# Substitutions in a minibinder against a pyridoxamine 5'-phosphate oxidase family protein

This site on a pyridoxamine 5'-phosphate oxidase family protein from an Acidimicrobiia bacterium mixes nonpolar side chains with charged groups and exposed backbone. A binder must cover the greasy surface without burying polar groups that lack partners. All structures and effects on binding described here came from computational prediction, not laboratory testing.

Target sequence: MEDLTKPRANALLENEPVGRLGVVSDGDPYVTGCSFVHHEGTVYLRTAPGKRLSAIEAHPRVCLEVSTWESSTGEWRSIVAMGTAHLVDDPDVEALAIRLLREKYRRITRSRLEMAPDEPGADGVVVAIDLDETSARTSGTGLDDGMNPGRL

Starting 64-residue minibinder: MIEEKEEELLELALKVMLTGKKKDAKKFEELYKELEESGDADLNSPDVIVAIKIFNVYLQDRNQ

Structure prediction before any mutation:
Amino acid sequence: MEDLTKPRANALLENEPVGRLGVVSDGDPYVTGCSFVHHEGTVYLRTAPGKRLSAIEAHPRVCLEVSTWESSTGEWRSIVAMGTAHLVDDPDVEALAIRLLREKYRRITRSRLEMAPDEPGADGVVVAIDLDETSARTSGTGLDDGMNPGRL
Amino acid sequence: MIEEKEEELLELALKVMLTGKKKDAKKFEELYKELEESGDADLNSPDVIVAIKIFNVYLQDRNQ
């Protein structure tokens, strides 16, 4: 087990469709799945009004976890990133976040989605998370299948 | 043709993720139900699996 390099940690954020967002809700941990995009140290996601958004408004310190596991090789990669969240109220930043989300998800799914027939805006709120503390780990750079115990 | 509907399901999931709109979520649910009831779709296909994964994130978000 070893640390991920910064480029490989960034690649994990660029390529994984779903992460887990940890927030503090009335003093308790609360973890939910999120679709997200990372751009220049900031993570954007869209969220509906509800428990997660209320928790962020009350306590903006959050944690994003993203991981992947390849069963055929046994390779895994994981990032845990602390950050400070805020609600985006600038329409230009909101539009940027939605564009970045669209670009990421079209790329990683290879979708030919012709998004935005001109429907303005998105429902919900865009949240921006400025990442500041990151721990990134991997099973290692072994050959292509050094950690696949399922074969035996 | 079934593969076209599986790809359409994925595109709806992406649209729901981007827009958050209930109308798009309803279209996703209707198409998924159509595929499930037809019995022809491979609900384990890569496009369907990814579409469901993305849509479930939306549902968790909306249902809090």

Each variant was built from, and compared with, the working design, meaning the best so far. Substituted residues are the binder's, and their contact partners are the target's.

## 1. Lys15→Tyr and Asp61→Met

Lys15, in helix 1, lay against target Met115. Asp61, in helix 3, hydrogen-bonded to target Thr47 and the Ala48 backbone and formed a salt bridge with Arg52. The variant was far inferior by the score and could not be placed reliably on the target. Methionine cannot replace those polar interactions, though the tyrosine may share the blame.

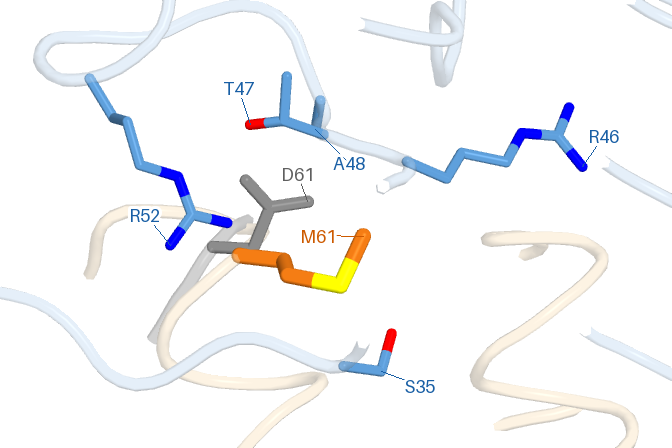
Asp61→Met near target Thr47, Ala48 and Arg52, with the old side chain gray, the new one orange and target residues blue. In every panel, a dashed line is a polar contact in that particular model; the text counts only contacts that most of the models share.

## 2. Lys23→Arg and Asp61→Lys

Lys23, in helix 2, paired with target Glu119, as Asp61 did with Arg52. Replacing both was expected to hurt greatly, and no dependable binding geometry emerged. Arginine preserved the charge at 23, so the likelier cause was lysine facing the positive Arg52.

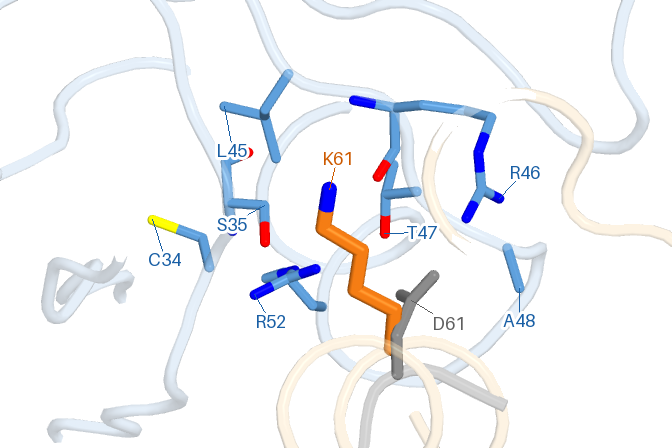
Asp61→Lys, laid onto the earlier design's pose, near target Arg46, Thr47 and Arg52.

## 3. Met17→Tyr

Met17, in helix 1, nestled among target Ser35, Leu101 and Tyr105, with a backbone hydrogen bond to Arg46. This lone substitution proved far inferior by the score, leaving the binder's position uncertain. A rigid ring probably could not fit where flexible methionine had.

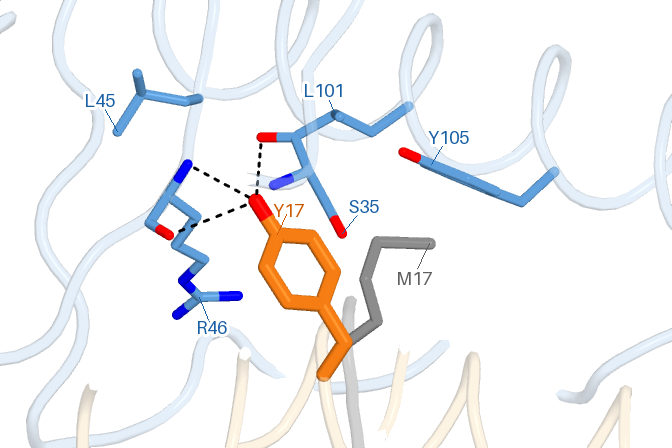
Met17→Tyr among target Ser35, Arg46, Leu101 and Tyr105.

## 4. Asp61→Arg and Gln64→Asn

Near Asp61 and its salt bridge, the terminal Gln64 hydrogen-bonded to target Tyr30 and the Arg52 backbone. The pair was expected to hurt severely, and the prediction yielded no trustworthy complex. Arginine may have repelled Arg52, while the shorter asparagine may have fallen short of its partners.

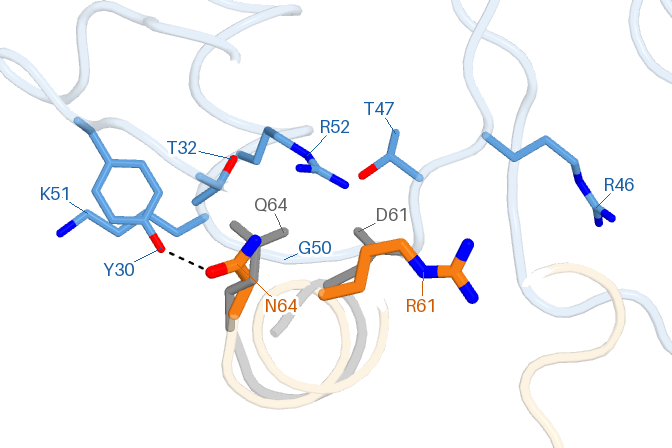
Asp61→Arg and Gln64→Asn near target Tyr30, Thr47 and Arg52.

## 5. Asp24→Tyr

Asp24, in helix 2, had no consistent partner on the target. The variant was superior by the score and became the working design. Tyrosine only grazed target Pro117, too little to explain the gain, although removing a negative charge near target Asp118 may have contributed.

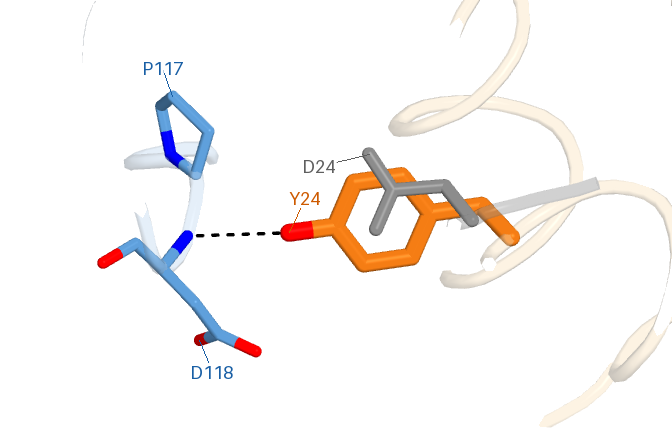
Asp24→Tyr beside target Pro117 and Asp118.

## 6. Leu14→Val and Leu18→Phe

Both leucines faced a target helix from helix 1, with Leu14 against Tyr105 and Leu18 against Leu101 and Arg102. Together the substitutions were expected to hurt. Val14 added target Thr109 and Leu113, and Phe18 added Tyr105, Met115 and a backbone hydrogen bond with Ala122. However, binder Asp61 lost its hydrogen bonds to Thr47 and Ala48, suggesting that the new packing disturbed the polar contacts.

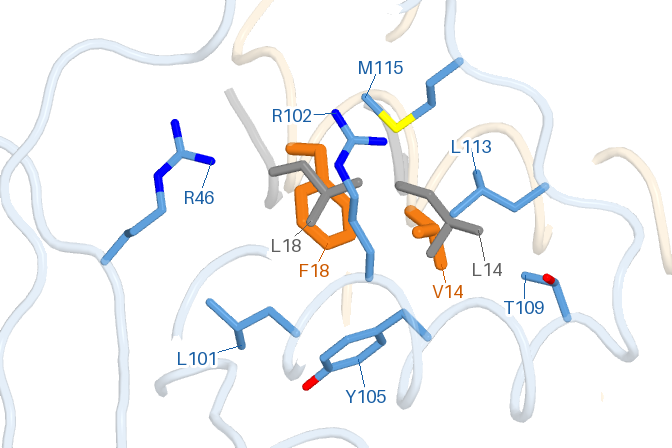
Leu14→Val and Leu18→Phe near target Leu101, Arg102, Tyr105 and Leu113.

## 7. Leu18→Ala and Asp47→Pro

Leu18 covered target Leu101 and Arg102, while Asp47, in helix 3, touched Thr109. By the score, this variant was inferior. The binder shifted, bringing Ala18 to target Arg46 and Ala48 and taking binder Met17 and Ile54 off Tyr105. Pro47 still touched Thr109. Either the lost leucine bulk or proline's constraint on the backbone could have caused the move.

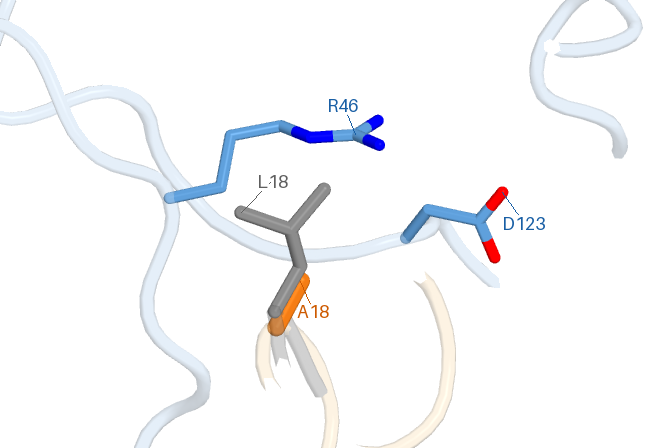
Leu18→Ala near target Arg46 and Asp123, with the old binder laid onto the new pose.

## 8. Glu11→Ala

Glu11, in helix 1, only brushed Ser111 and Leu113 in a target loop. Trimming it was expected to hurt. Alanine settled against Leu113, so the contacts did not explain the loss, though glutamate's polar end may have suited this loop.

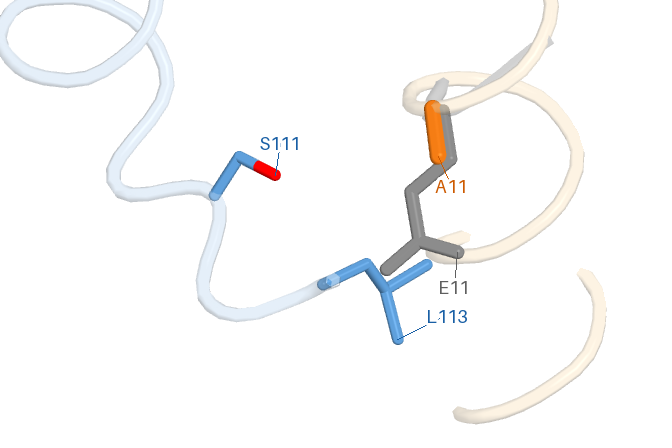
Glu11→Ala beside target Ser111 and Leu113.

## 9. Leu18→Ile and Asp47→His

Leu18 still met target Leu101 and Arg102, and Asp47 met Thr109. The combination came out inferior by the score. Ile18 gained Met115 but gave up Leu101, and His47 scarcely reached Thr109. Isoleucine branches closer to the backbone and may have fitted less well, but the two effects could not be separated.

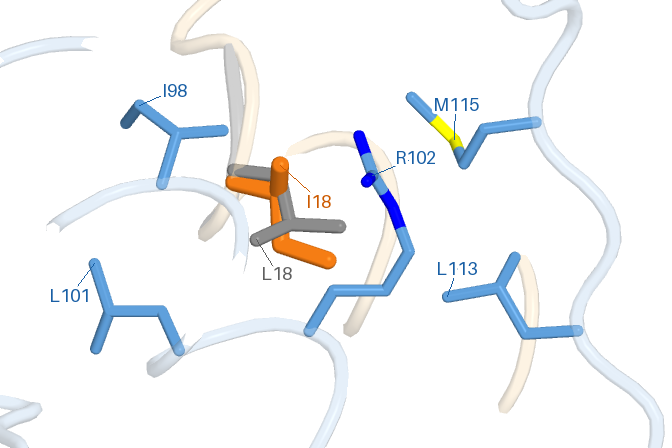
Leu18→Ile near target Leu101, Arg102 and Met115.

## 10. Leu14→Ala and Gln60→Glu

Leu14 rested on target Tyr105, and Gln60, in helix 3, hydrogen-bonded to the Gly33 backbone. These substitutions were expected to help, and both entered the working design. Ala14 touched Tyr105 and Leu113, while Glu60 kept the Gly33 bond and added Thr32 and a salt bridge with Arg20. Binder Glu11 and Lys15 gained hydrogen bonds to Ser111 and the Glu114 backbone, although Gln64 left Tyr30. A closer approach to the target loop, the new charge pair, or both could account for the gain.

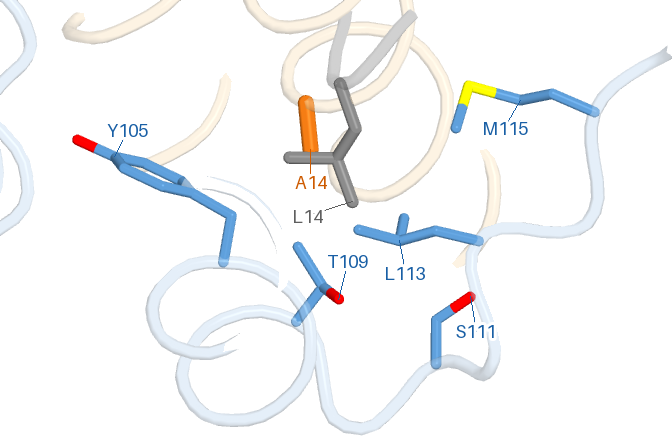
Leu14→Ala near target Tyr105, Ser111 and Leu113.

## 11. Glu7→Lys and Val57→Ala

Glu7, in helix 1, skimmed target Arg110, and Val57, in helix 3, lay over Val18, Gly33 and Cys34. Superior by the score, this variant became the working design. Lys7 hydrogen-bonded to the Arg110 backbone despite the neighboring like charge. Ala57 retained Val18 and Gly33, binder Lys53 gained a salt bridge with target Glu16, and binder Leu18 reached Tyr105. The smaller residue may have let helix 3 settle, but neither substitution was tested alone.

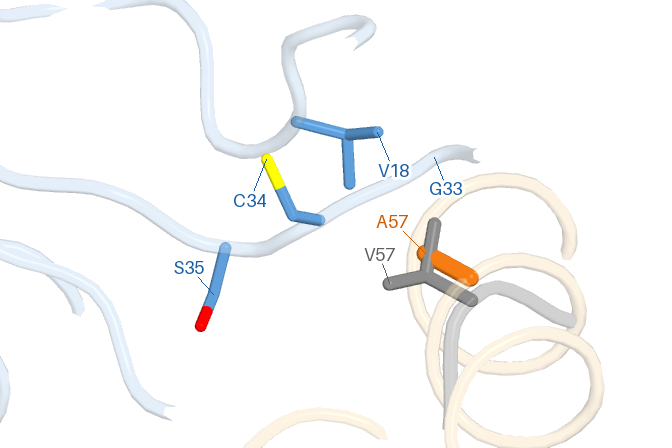
Val57→Ala over target Val18, Gly33 and Cys34.

## 12. Lys53→Glu and Asp61→His

These helix 3 residues each held a salt bridge, Lys53 with target Glu16 and Asp61 with Arg52. The variant was expected to hurt substantially. Glu53 still touched target Val18, and His61 kept Thr47 and Ala48, but both bridges vanished. Shape alone apparently could not make up for mismatched charge.

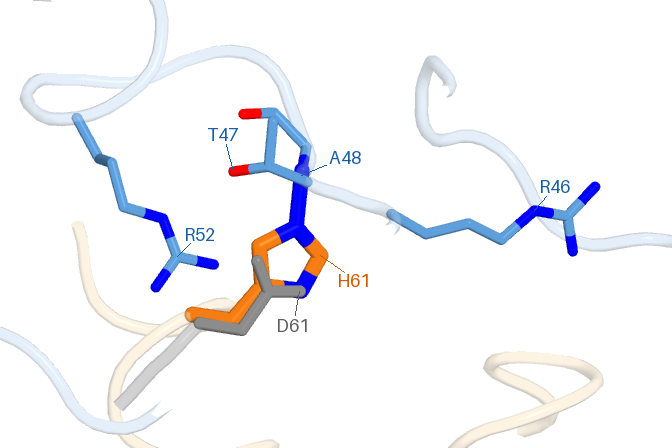
Asp61→His near target Thr47, Ala48 and Arg52.

## 13. Leu18→Ile and Asp47→Trp

Leu18 now contacted target Leu101, Arg102, Tyr105 and Met115, and Asp47 formed a salt bridge with Arg110. The result was far inferior by the score. Ile18 kept the same partners, whereas Trp47 made only glancing contact with Ile108, Thr109 and Arg110. The lost bridge was a plausible cause, though isoleucine's fit also remained suspect.

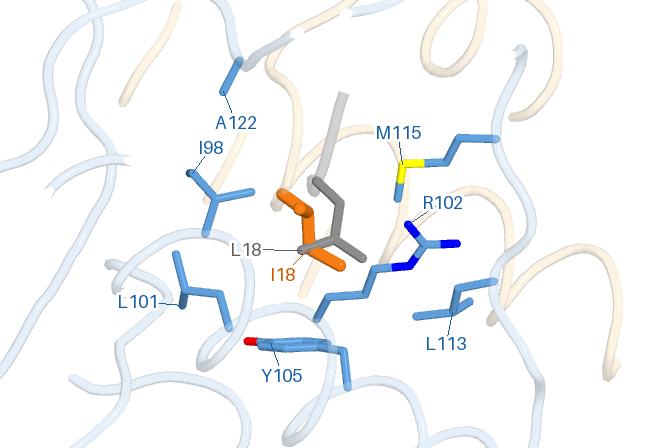
Leu18→Ile among target Leu101, Arg102, Tyr105 and Met115.

## 14. Glu11→Tyr and Glu60→Asn

Glu11 hydrogen-bonded to target Ser111 and touched Leu113, while Glu60 bonded to the Gly33 backbone. Exchanging them was expected to hurt. Tyr11 kept only Leu113, Asn60 had no lasting partner, and binder Ala14 and Leu18 came off Tyr105. The missing hydrogen bonds probably mattered, with asparagine perhaps too short to reach Gly33.

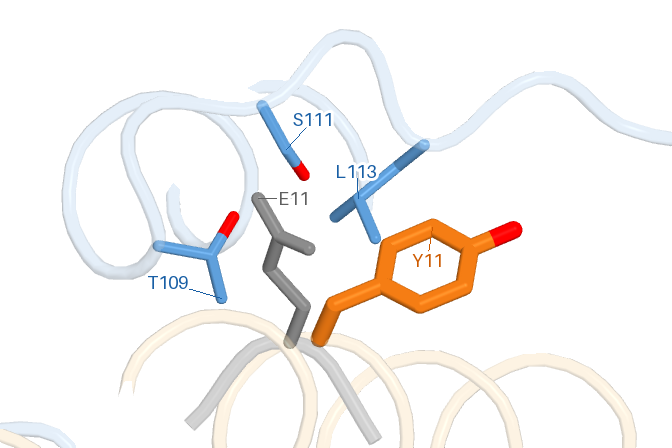
Glu11→Tyr near target Thr109, Ser111 and Leu113.

## 15. Ala57→Ile

Ala57 sat against target Val18 and Gly33. Enlarging it gave a design that was inferior by the score. Isoleucine added Cys34, but binder Asp61, a helical turn away, lost its contacts with Thr47 and Ala48. The extra bulk seemingly propped helix 3 away from the target.

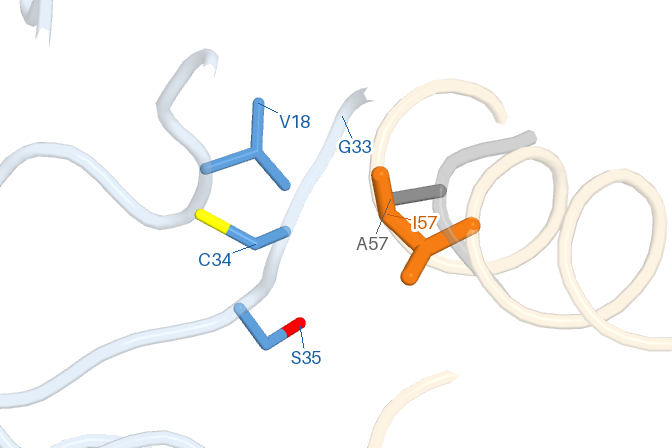
Ala57→Ile over target Val18, Gly33 and Cys34.

## 16. Thr19→Ser

Thr19, in helix 1, leaned on target Met115. The substitution was expected to make little difference and was not kept. Serine lightly touched Met115, Asp118 and Asp123, and binder Tyr24 picked up Met115. Threonine's methyl group appeared dispensable.

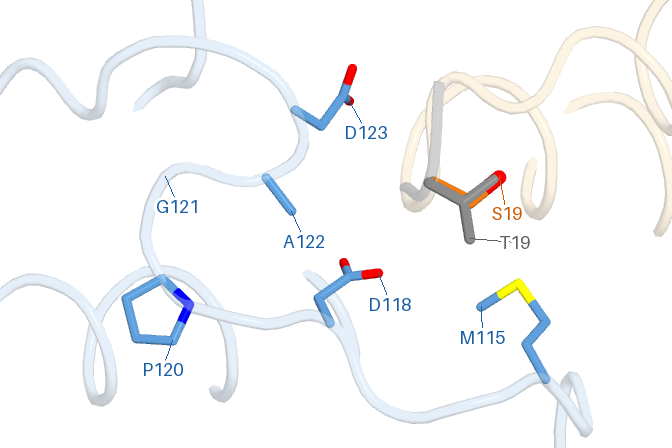
Thr19→Ser near target Met115, Asp118 and Asp123.

## 17. Lys7→His and Val50→His

Lys7 bonded to the backbone of target Arg110, and Val50, in helix 3, lay at the fringe of Pro17 and Ile108. The variant was about level by the score, so the working design stood. His7 bonded to the Thr109 backbone instead, and His50 rested against Pro17, apparently an even trade.

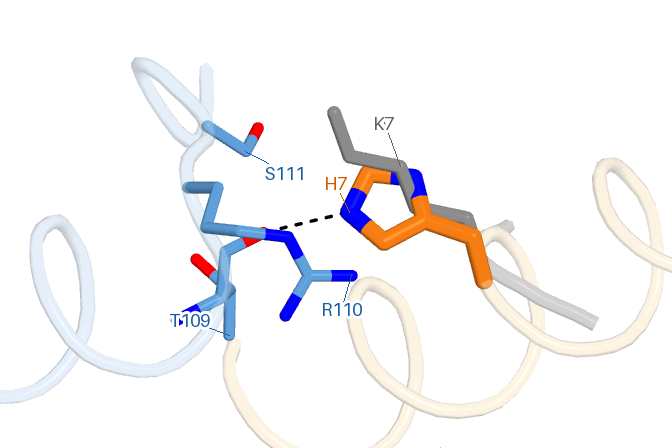
Lys7→His near target Thr109, Arg110 and Ser111.

## The final design and the target's preferences

Variant 11 was the best overall, carrying Glu7→Lys, Leu14→Ala, Asp24→Tyr, Val57→Ala and Gln60→Glu. It was far superior to the start by the score, and its interface was predicted with confidence.

Final sequence: MIEEKEKELLELAAKVMLTGKKKYAKKFEELYKELEESGDADLNSPDVIVAIKIFNAYLEDRNQ

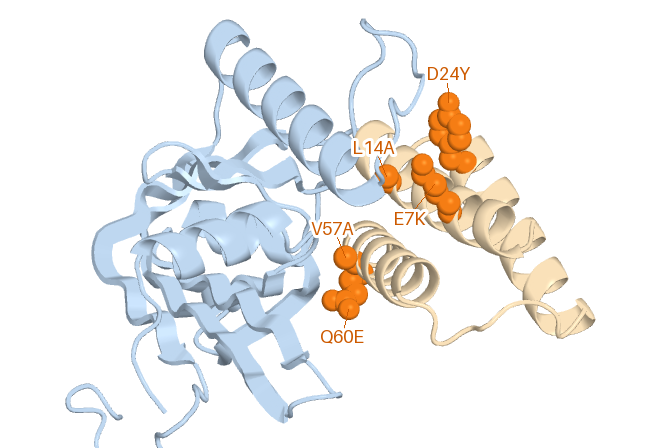
The final complex, with the target pale blue, the binder pale orange and side chains that differ from the start as orange spheres.

The predictions favored a nonpolar core of binder Met17, Leu18 and Ile54 around target Tyr105, with Leu10 against Thr109. Small residues suited position 14, facing Tyr105 and Leu113, and position 57, over target Val18 and Gly33, although both alanines arrived with another substitution. Tyrosine at 17 and isoleucine at 57 were each unfavorable alone, and every variant replacing Leu18 fared worse.

Around that core, the predictions favored complementary polar groups: Asp61 for target Arg52, Asp47 for Arg110, Lys53 for Glu16, Glu11 for Ser111 and Glu60 for the Gly33 backbone. All variants lacking Asp61 fell sharply, though each carried a second substitution. Tyrosine was preferred to aspartate at 24, while positions 7, 19 and 50 tolerated some change. The predictions argued most against giving up the acid at 61, crowding position 17, and adding packing that pulled Asp61 from Thr47 and Ala48.